# Designing a minibinder for a Toprim domain-containing protein

The target is a Toprim domain-containing protein from Pseudomonadota.

Target sequence: MVAKVTDARTASSLTLQITELSPTGEKLRRRLLAGYPKRGGVIRLWPDDAVTQGLAIGEGIETSLSVAHIFQPAWAAVDAGNLAALPVLPGIEALVIFADNDPAGINAARASARRWRDAERNVRIVAPRRHNDFNDVITEERTDAAA

Starting binder sequence: MSLEELAKRFENIRKIYKEANKGKSEKLFIFAYIEHSLALLDYFKIIGDTPENRKKIEEFEKKAKEVRELFNKGKISPKEAFLRLFEVRLIIFR

Predicted starting complex, target first:
Amino acid sequence: MVAKVTDARTASSLTLQITELSPTGEKLRRRLLAGYPKRGGVIRLWPDDAVTQGLAIGEGIETSLSVAHIFQPAWAAVDAGNLAALPVLPGIEALVIFADNDPAGINAARASARRWRDAERNVRIVAPRRHNDFNDVITEERTDAAA
Amino acid sequence: MSLEELAKRFENIRKIYKEANKGKSEKLFIFAYIEHSLALLDYFKIIGDTPENRKKIEEFEKKAKEVRELFNKGKISPKEAFLRLFEVRLIIFR
């Protein structure tokens, strides 16, 4: 699987994220295209909408895809470092961060949330791996319905 | 409502978003956002009918329908309708 990494402010192409899969579809390795910088990048899973005032962002593609049908536009930070460094974007009044539920993910989400709140934006942090979350129910139903 | 009928609703809503983006219409975008929120409500009623979720679904329904009413009557702006519905959608994840 190949994902384009683009500048969060300009949408300019920066690098590629490459996810190597086994013949059975298991993730073997994830890496960035060598020689190209990732800094300030995101993966745009949903194109910008000139009239939207909200953004959903997960640390990885999988988290972001699980919520994209509820929140649009939905992006993925390349990693915890890019999530922590997510710049405050003009025109975005509401940010929801779907953090991986581990110390690096939570700390990255808190760093971004502080920056966006200091800019007077509405920010929420959600950990999508919590039990009894609607997200877990939706994920299970979607898996069954995909047949 | 069947999941098949709901899927057709989501597809129609997607077409409206595309039209709103093409014409840069904030009002049409918010119309689509309201319809999308109500379709999500119906989706959650089908797949998320548990005792824990029942109160969340009730709150979602009440608040989403209130936003639609106020917006349709011109009592709130497109921006305010958006921000209120953004918070309504978060009810799912509490």

All structures and binding outcomes here come from computation, not from experiment.

## Step 1

Q: What follows from changing Leu83 to Phe in the binder's fourth helix?

A: The variant is predicted to bind more weakly than the starting design, which stays the incumbent. Leu83 only grazes the target's Glu93, Ala94 and Asn122. A rigid ring may not fit there, but the variant has no reliable pose to confirm this.

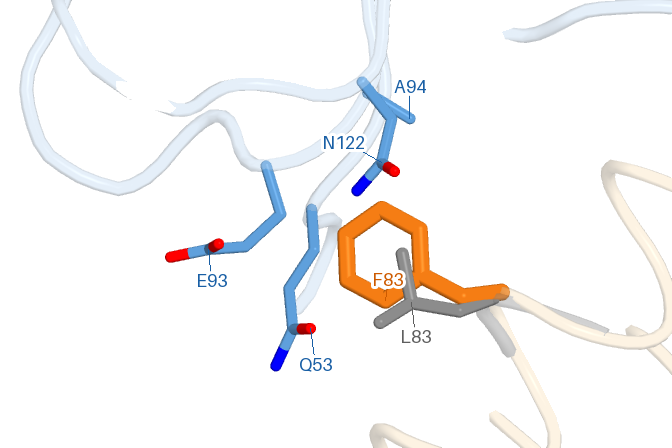
Leu83 to Phe, overlaid on the earlier pose near target Glu93, Ala94 and Asn122, with the old side chain gray, the new orange and target residues blue. In every panel, a dashed line is a polar contact in that particular model; the text follows the consensus of the predictions, so the two can differ.

## Step 2

Q: How does Phe93 to Ile, near the binder's C-terminus, fare?

A: The change is predicted to be harmful. Phe93 rests against a largely hydrophobic target patch that includes Val67, Ile70, Phe71, Phe98 and Val126. The smaller isoleucine probably cannot cover it as well, though its placement is uncertain.

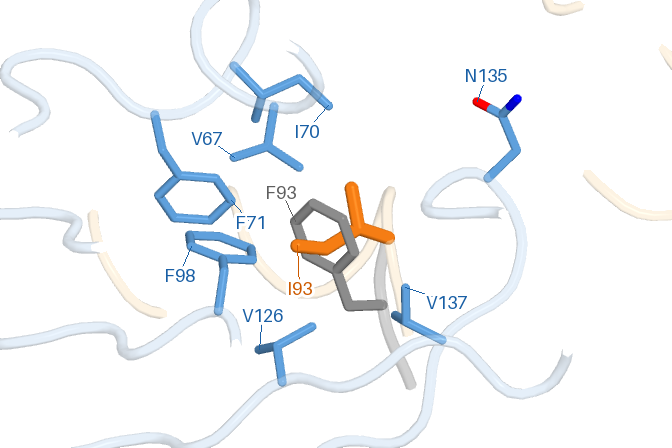
Phe93 to Ile, with target Val67, Ile70, Phe71 and Phe98.

## Step 3

Q: What about Leu90 to Glu, in the same helix?

A: Weaker binding is predicted. Leu90 lies against the target's Phe71 and Arg124. Glutamate could in principle pair with the arginine, but no dependable pose emerges, and putting a charge beside the phenylalanine is likely costly.

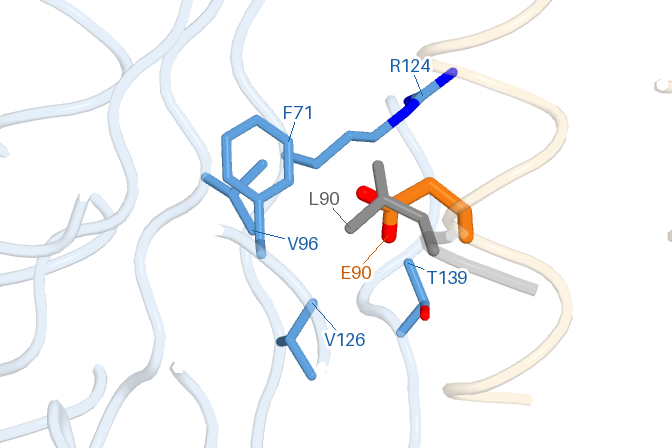
Leu90 to Glu, with target Phe71, Val96 and Arg124.

## Step 4

Q: What happens with Phe82 to Gln and Glu87 to Asp together, both in the fourth helix?

A: The pair is predicted to be harmful. In the incumbent, Phe82 covers the target's Gln53 and Gly54, while Glu87 forms a salt bridge with target Arg124. Losing the ring or shortening the acid could matter, but their effects cannot be separated, and the new pose is unreliable.

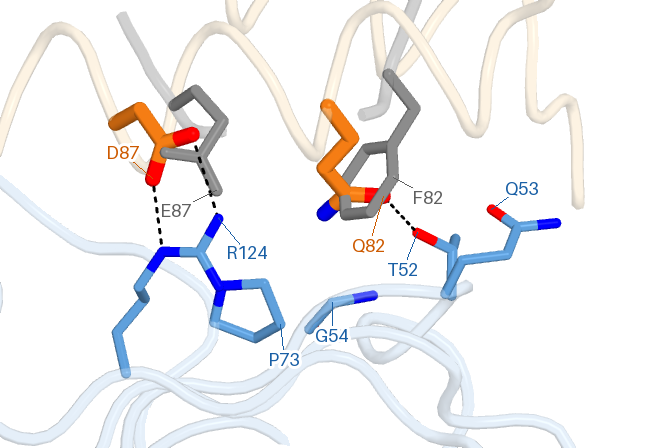
Phe82 to Gln and Glu87 to Asp, with target Gln53, Gly54 and Arg124.

## Step 5

Q: And Phe82 to Thr on its own?

A: This variant is predicted to bind more weakly, again without a trustworthy pose. Target Gly54 has no side chain, leaving backbone that a flat ring can lie against. Small, polar threonine is probably a poor substitute.

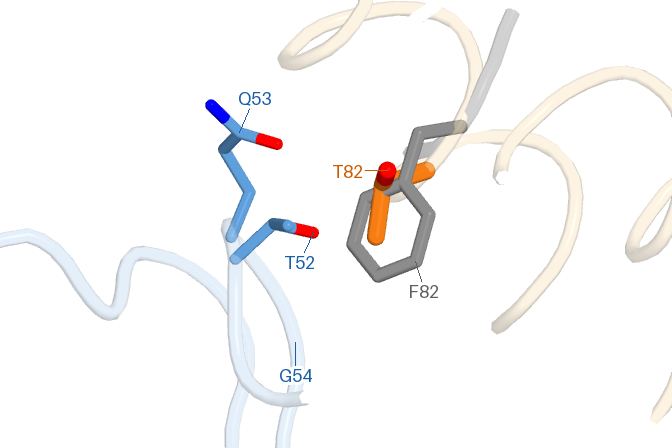
Phe82 to Thr, with target Thr52, Gln53 and Gly54.

## Step 6

Q: What comes of Phe29 to Asn in the binder's second helix?

A: The design is predicted to bind much more tightly and becomes the incumbent. Phe29 leans on the target's Val51 and Thr52, whereas asparagine only brushes Thr52 and Gln53.

The binder also shifts: its Tyr17 meets target Thr52, Leu40 meets Gln72, and Tyr43 meets His69. In exchange, binder His36 loses its hydrogen bond to the His69 backbone, and Phe44 leaves target Phe134 and Ile138. Removing the ring may let the whole binder settle more favorably.

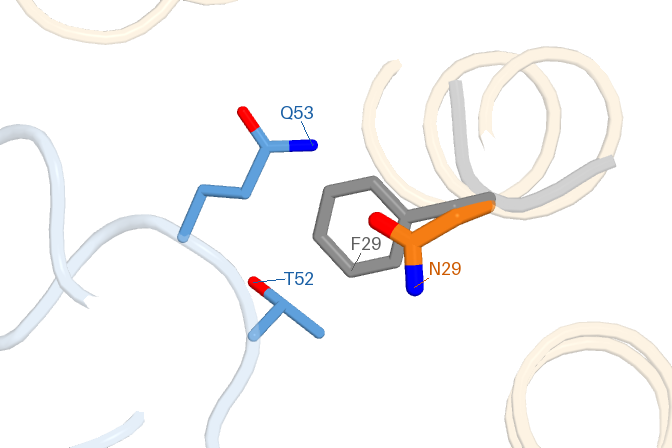
Phe29 to Asn near target Thr52 and Gln53, with the old binder overlaid on the new pose.

## Step 7

Q: With Asn29 in place, how does Phe86 to Tyr in the fourth helix fare?

A: Much weaker binding is predicted. Phe86 nestles among the target's Gly54, Phe71, Ala94, Leu95 and Val96. Tyrosine loses Gly54, reaches Arg124 and hydrogen-bonds to the Leu95 backbone. Elsewhere, binder Glu52 gains a salt bridge to target Arg130, while binder Ile47 loses a hydrogen bond to target Thr139. The new bonds may not repay burying a hydroxyl in a snug site.

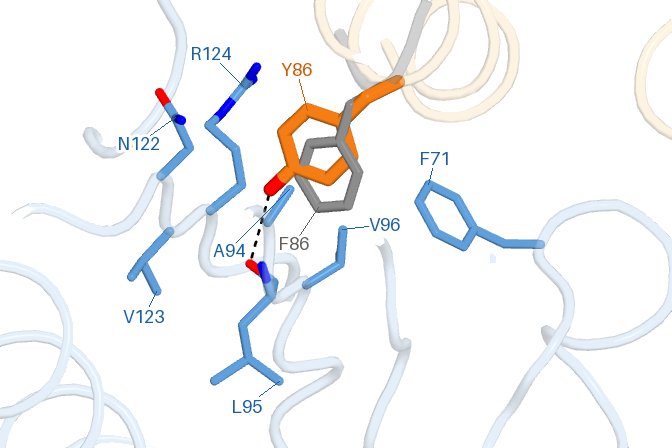
Phe86 to Tyr, with target Phe71, Ala94, Leu95 and Val96.

## Step 8

Q: What does Phe86 to Leu do?

A: It is predicted to be very harmful. Of the ring's target partners, leucine keeps only Phe71 and Val96, and binder Ile47 loses its backbone hydrogen bonds to target Thr139. Leucine is hydrophobic but seems too small to fill the site.

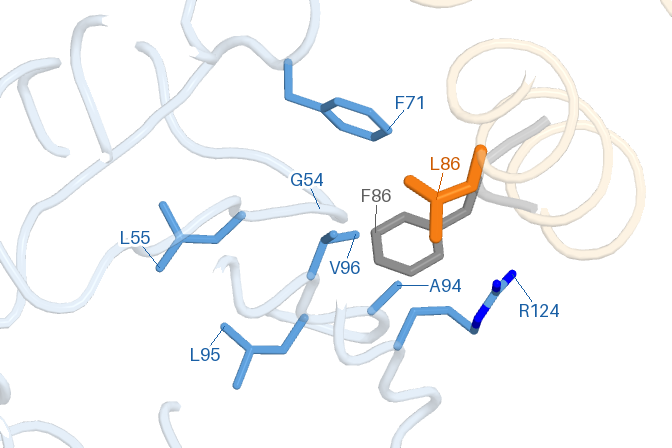
Phe86 to Leu, with target Gly54, Phe71, Ala94 and Val96.

## Step 9

Q: Back near the C-terminus, what is the effect of Phe93 to Arg?

A: The variant is predicted to bind far more weakly. The incumbent's ring touches the target's Val67, Ile70, Phe98 and Phe134. Arginine cannot be placed with confidence, but its charge is ill suited to such nonpolar neighbors. Together with step 2, this suggests a need for a large hydrophobic ring.

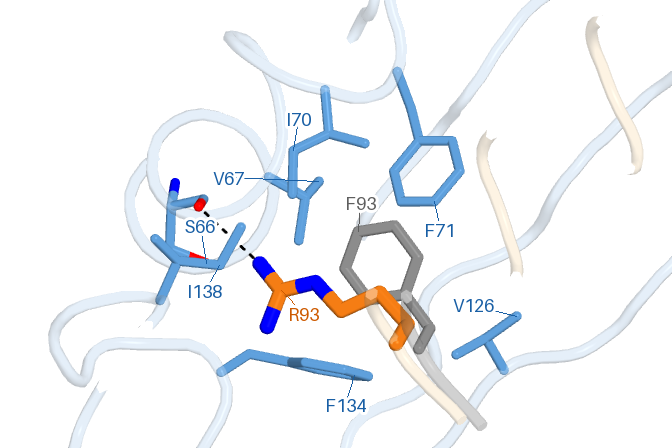
Phe93 to Arg, with target Val67, Ile70 and Phe134.

## Step 10

Q: How does Phe60 to Tyr in the binder's third helix turn out?

A: The change is predicted to be helpful and joins Asn29 in the incumbent. Phe60 makes only glancing contact with target Ile70, and tyrosine has no lasting contact with the target, so the interface does not explain the gain.

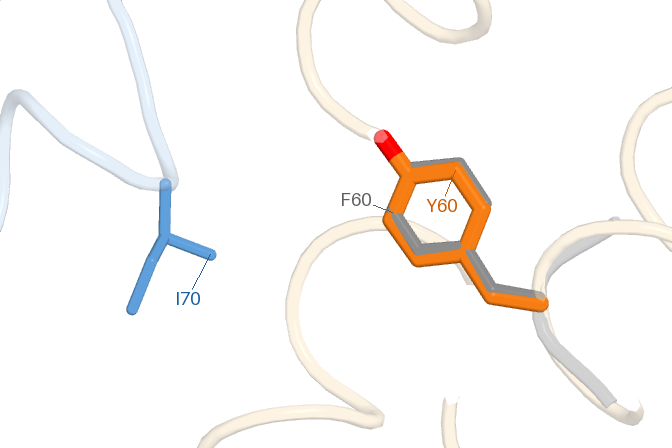
Phe60 to Tyr, with target Ile70.

## Step 11

Q: What follows from Arg54 to Lys together with Phe71 to Tyr, both in the binder's third helix?

A: Tighter binding is predicted, and both changes enter the incumbent. Lysine keeps the positive charge, and tyrosine adds a hydroxyl to the ring. Neither position consistently touches the target before or after, so the cause is unclear and neither change can be credited alone.

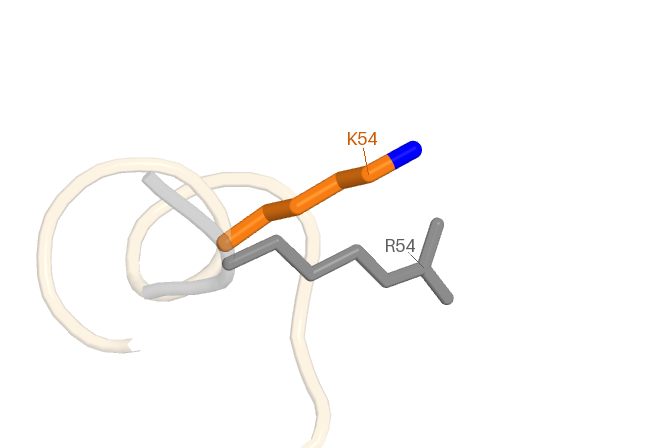
Arg54 to Lys, with no target residue near enough to draw.

## Step 12

Q: What about Asn53 to Glu, also in the third helix?

A: This is predicted to be strongly harmful. Asn53 hydrogen-bonds to the backbone of target Val137. Glutamate loses that bond and sits near target Asp133, where the two negative charges probably repel. The binder shifts, forming some new contacts but parting its His36 from target Gln72.

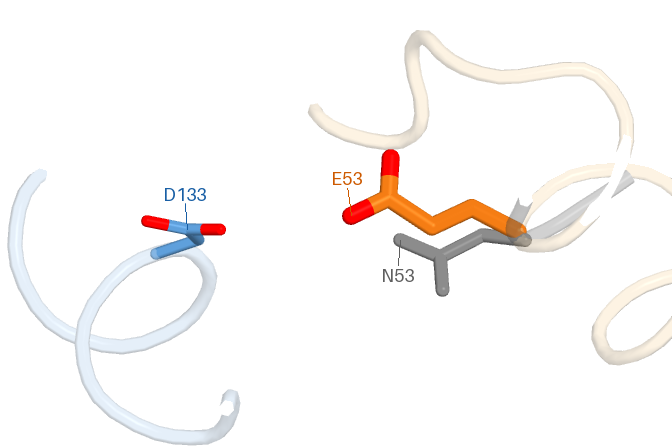
Asn53 to Glu near target Asp133, with the old binder overlaid on the new pose.

## Step 13

Q: What happens with Pro78 to Phe, early in the binder's fourth helix?

A: The design is predicted to bind much more weakly. Neither residue keeps contact with the target, yet the pose moves: binder Arg14 leaves target Ala50, and binder His36 and Leu40 leave target Gln72. Proline often suits the start of a helix, so the effect may come through the binder's own shape.

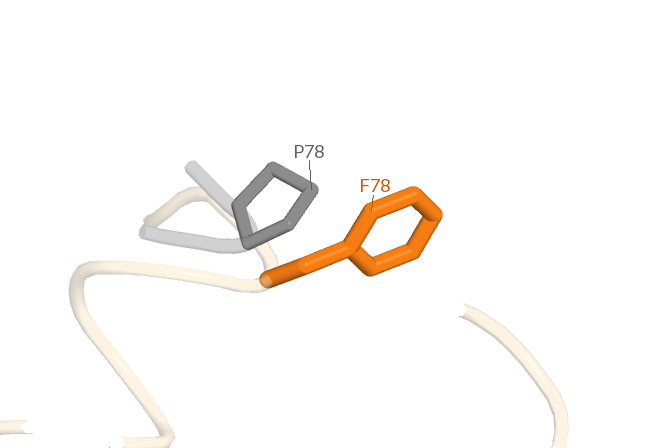
Pro78 to Phe, with no target residue within drawing range.

## Step 14

Q: How does the binder respond to Phe86 to Trp?

A: Far weaker binding is predicted. Tryptophan keeps most of the target partners, trading Leu95 for Leu55, but the binder shifts and loses the same Ala50 and Gln72 contacts as in step 13. With tyrosine and leucine also faring poorly, the site appears closely matched to phenylalanine's size and nonpolar character.

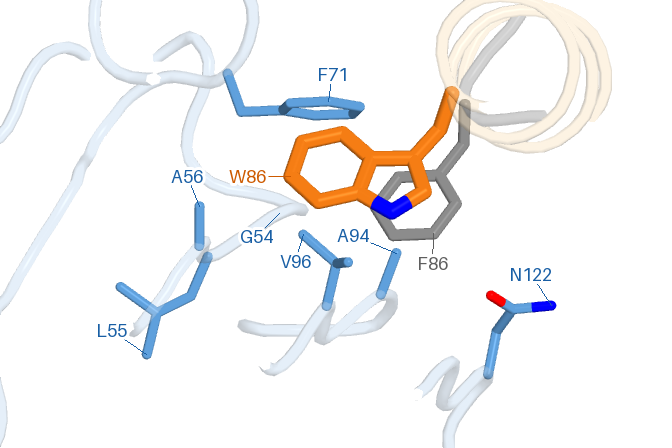
Phe86 to Trp, with target Gly54, Leu55, Phe71 and Val96.

## Step 15

Q: What is the result of Tyr33 to Arg in the binder's second helix?

A: The change is predicted to be very harmful. Tyr33 skims the target's Thr52 and Phe71, while arginine lightly touches Gln72 and Pro73. The binder moves, gaining contacts with target Phe134, but its first helix loses contacts with target Asp49, Ala50 and Thr52. Tyrosine may help set the binder's orientation despite touching little itself.

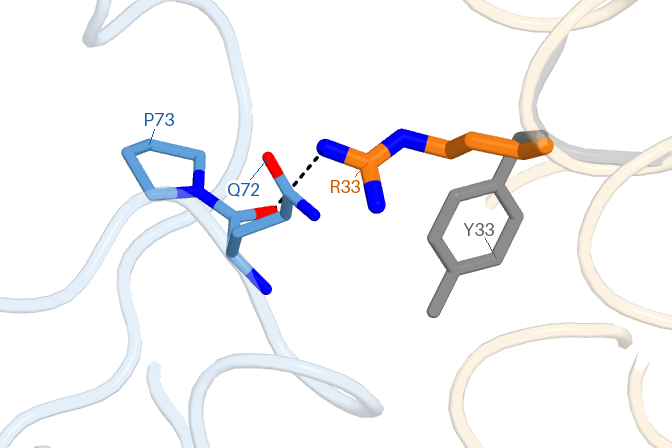
Tyr33 to Arg near target Gln72 and Pro73, with the old binder overlaid on the new pose.

## What the target wants

The best design is the incumbent from step 11, carrying Phe29 to Asn, Arg54 to Lys, Phe60 to Tyr and Phe71 to Tyr. It is predicted to bind much more tightly than the start, with a confidently modelled interface.

Final binder sequence: MSLEELAKRFENIRKIYKEANKGKSEKLNIFAYIEHSLALLDYFKIIGDTPENKKKIEEYEKKAKEVRELYNKGKISPKEAFLRLFEVRLIIFR

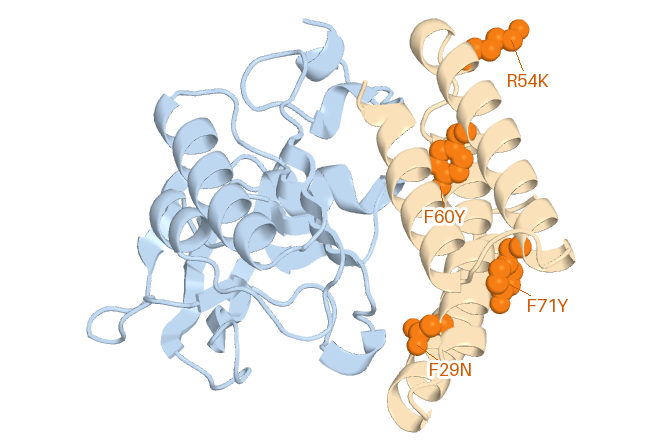
The final complex, with the target pale blue, the binder pale orange and side chains that differ from the start as orange spheres.

The predictions favor a hydrophobic face on the binder's fourth helix: Phe82 over target Gln53 and Gly54, Phe86 and Leu90 against target Phe71 and Val96, and Phe93 against target Val67, Ile70 and Phe98. Around it, binder Asn53 bonds to the target's Val137 backbone, the Ile47 backbone to target Thr139, and His36 to target Gln72. Binder Glu87 pairs with target Arg124, though its value is not tested alone.

The predictions also favor a small polar residue over a ring at binder position 29, and keeping Tyr33, Pro78 and Leu83. They argue against replacing the three interface phenylalanines, adding charge at binder positions 90 or 93, or placing an acid near target Asp133.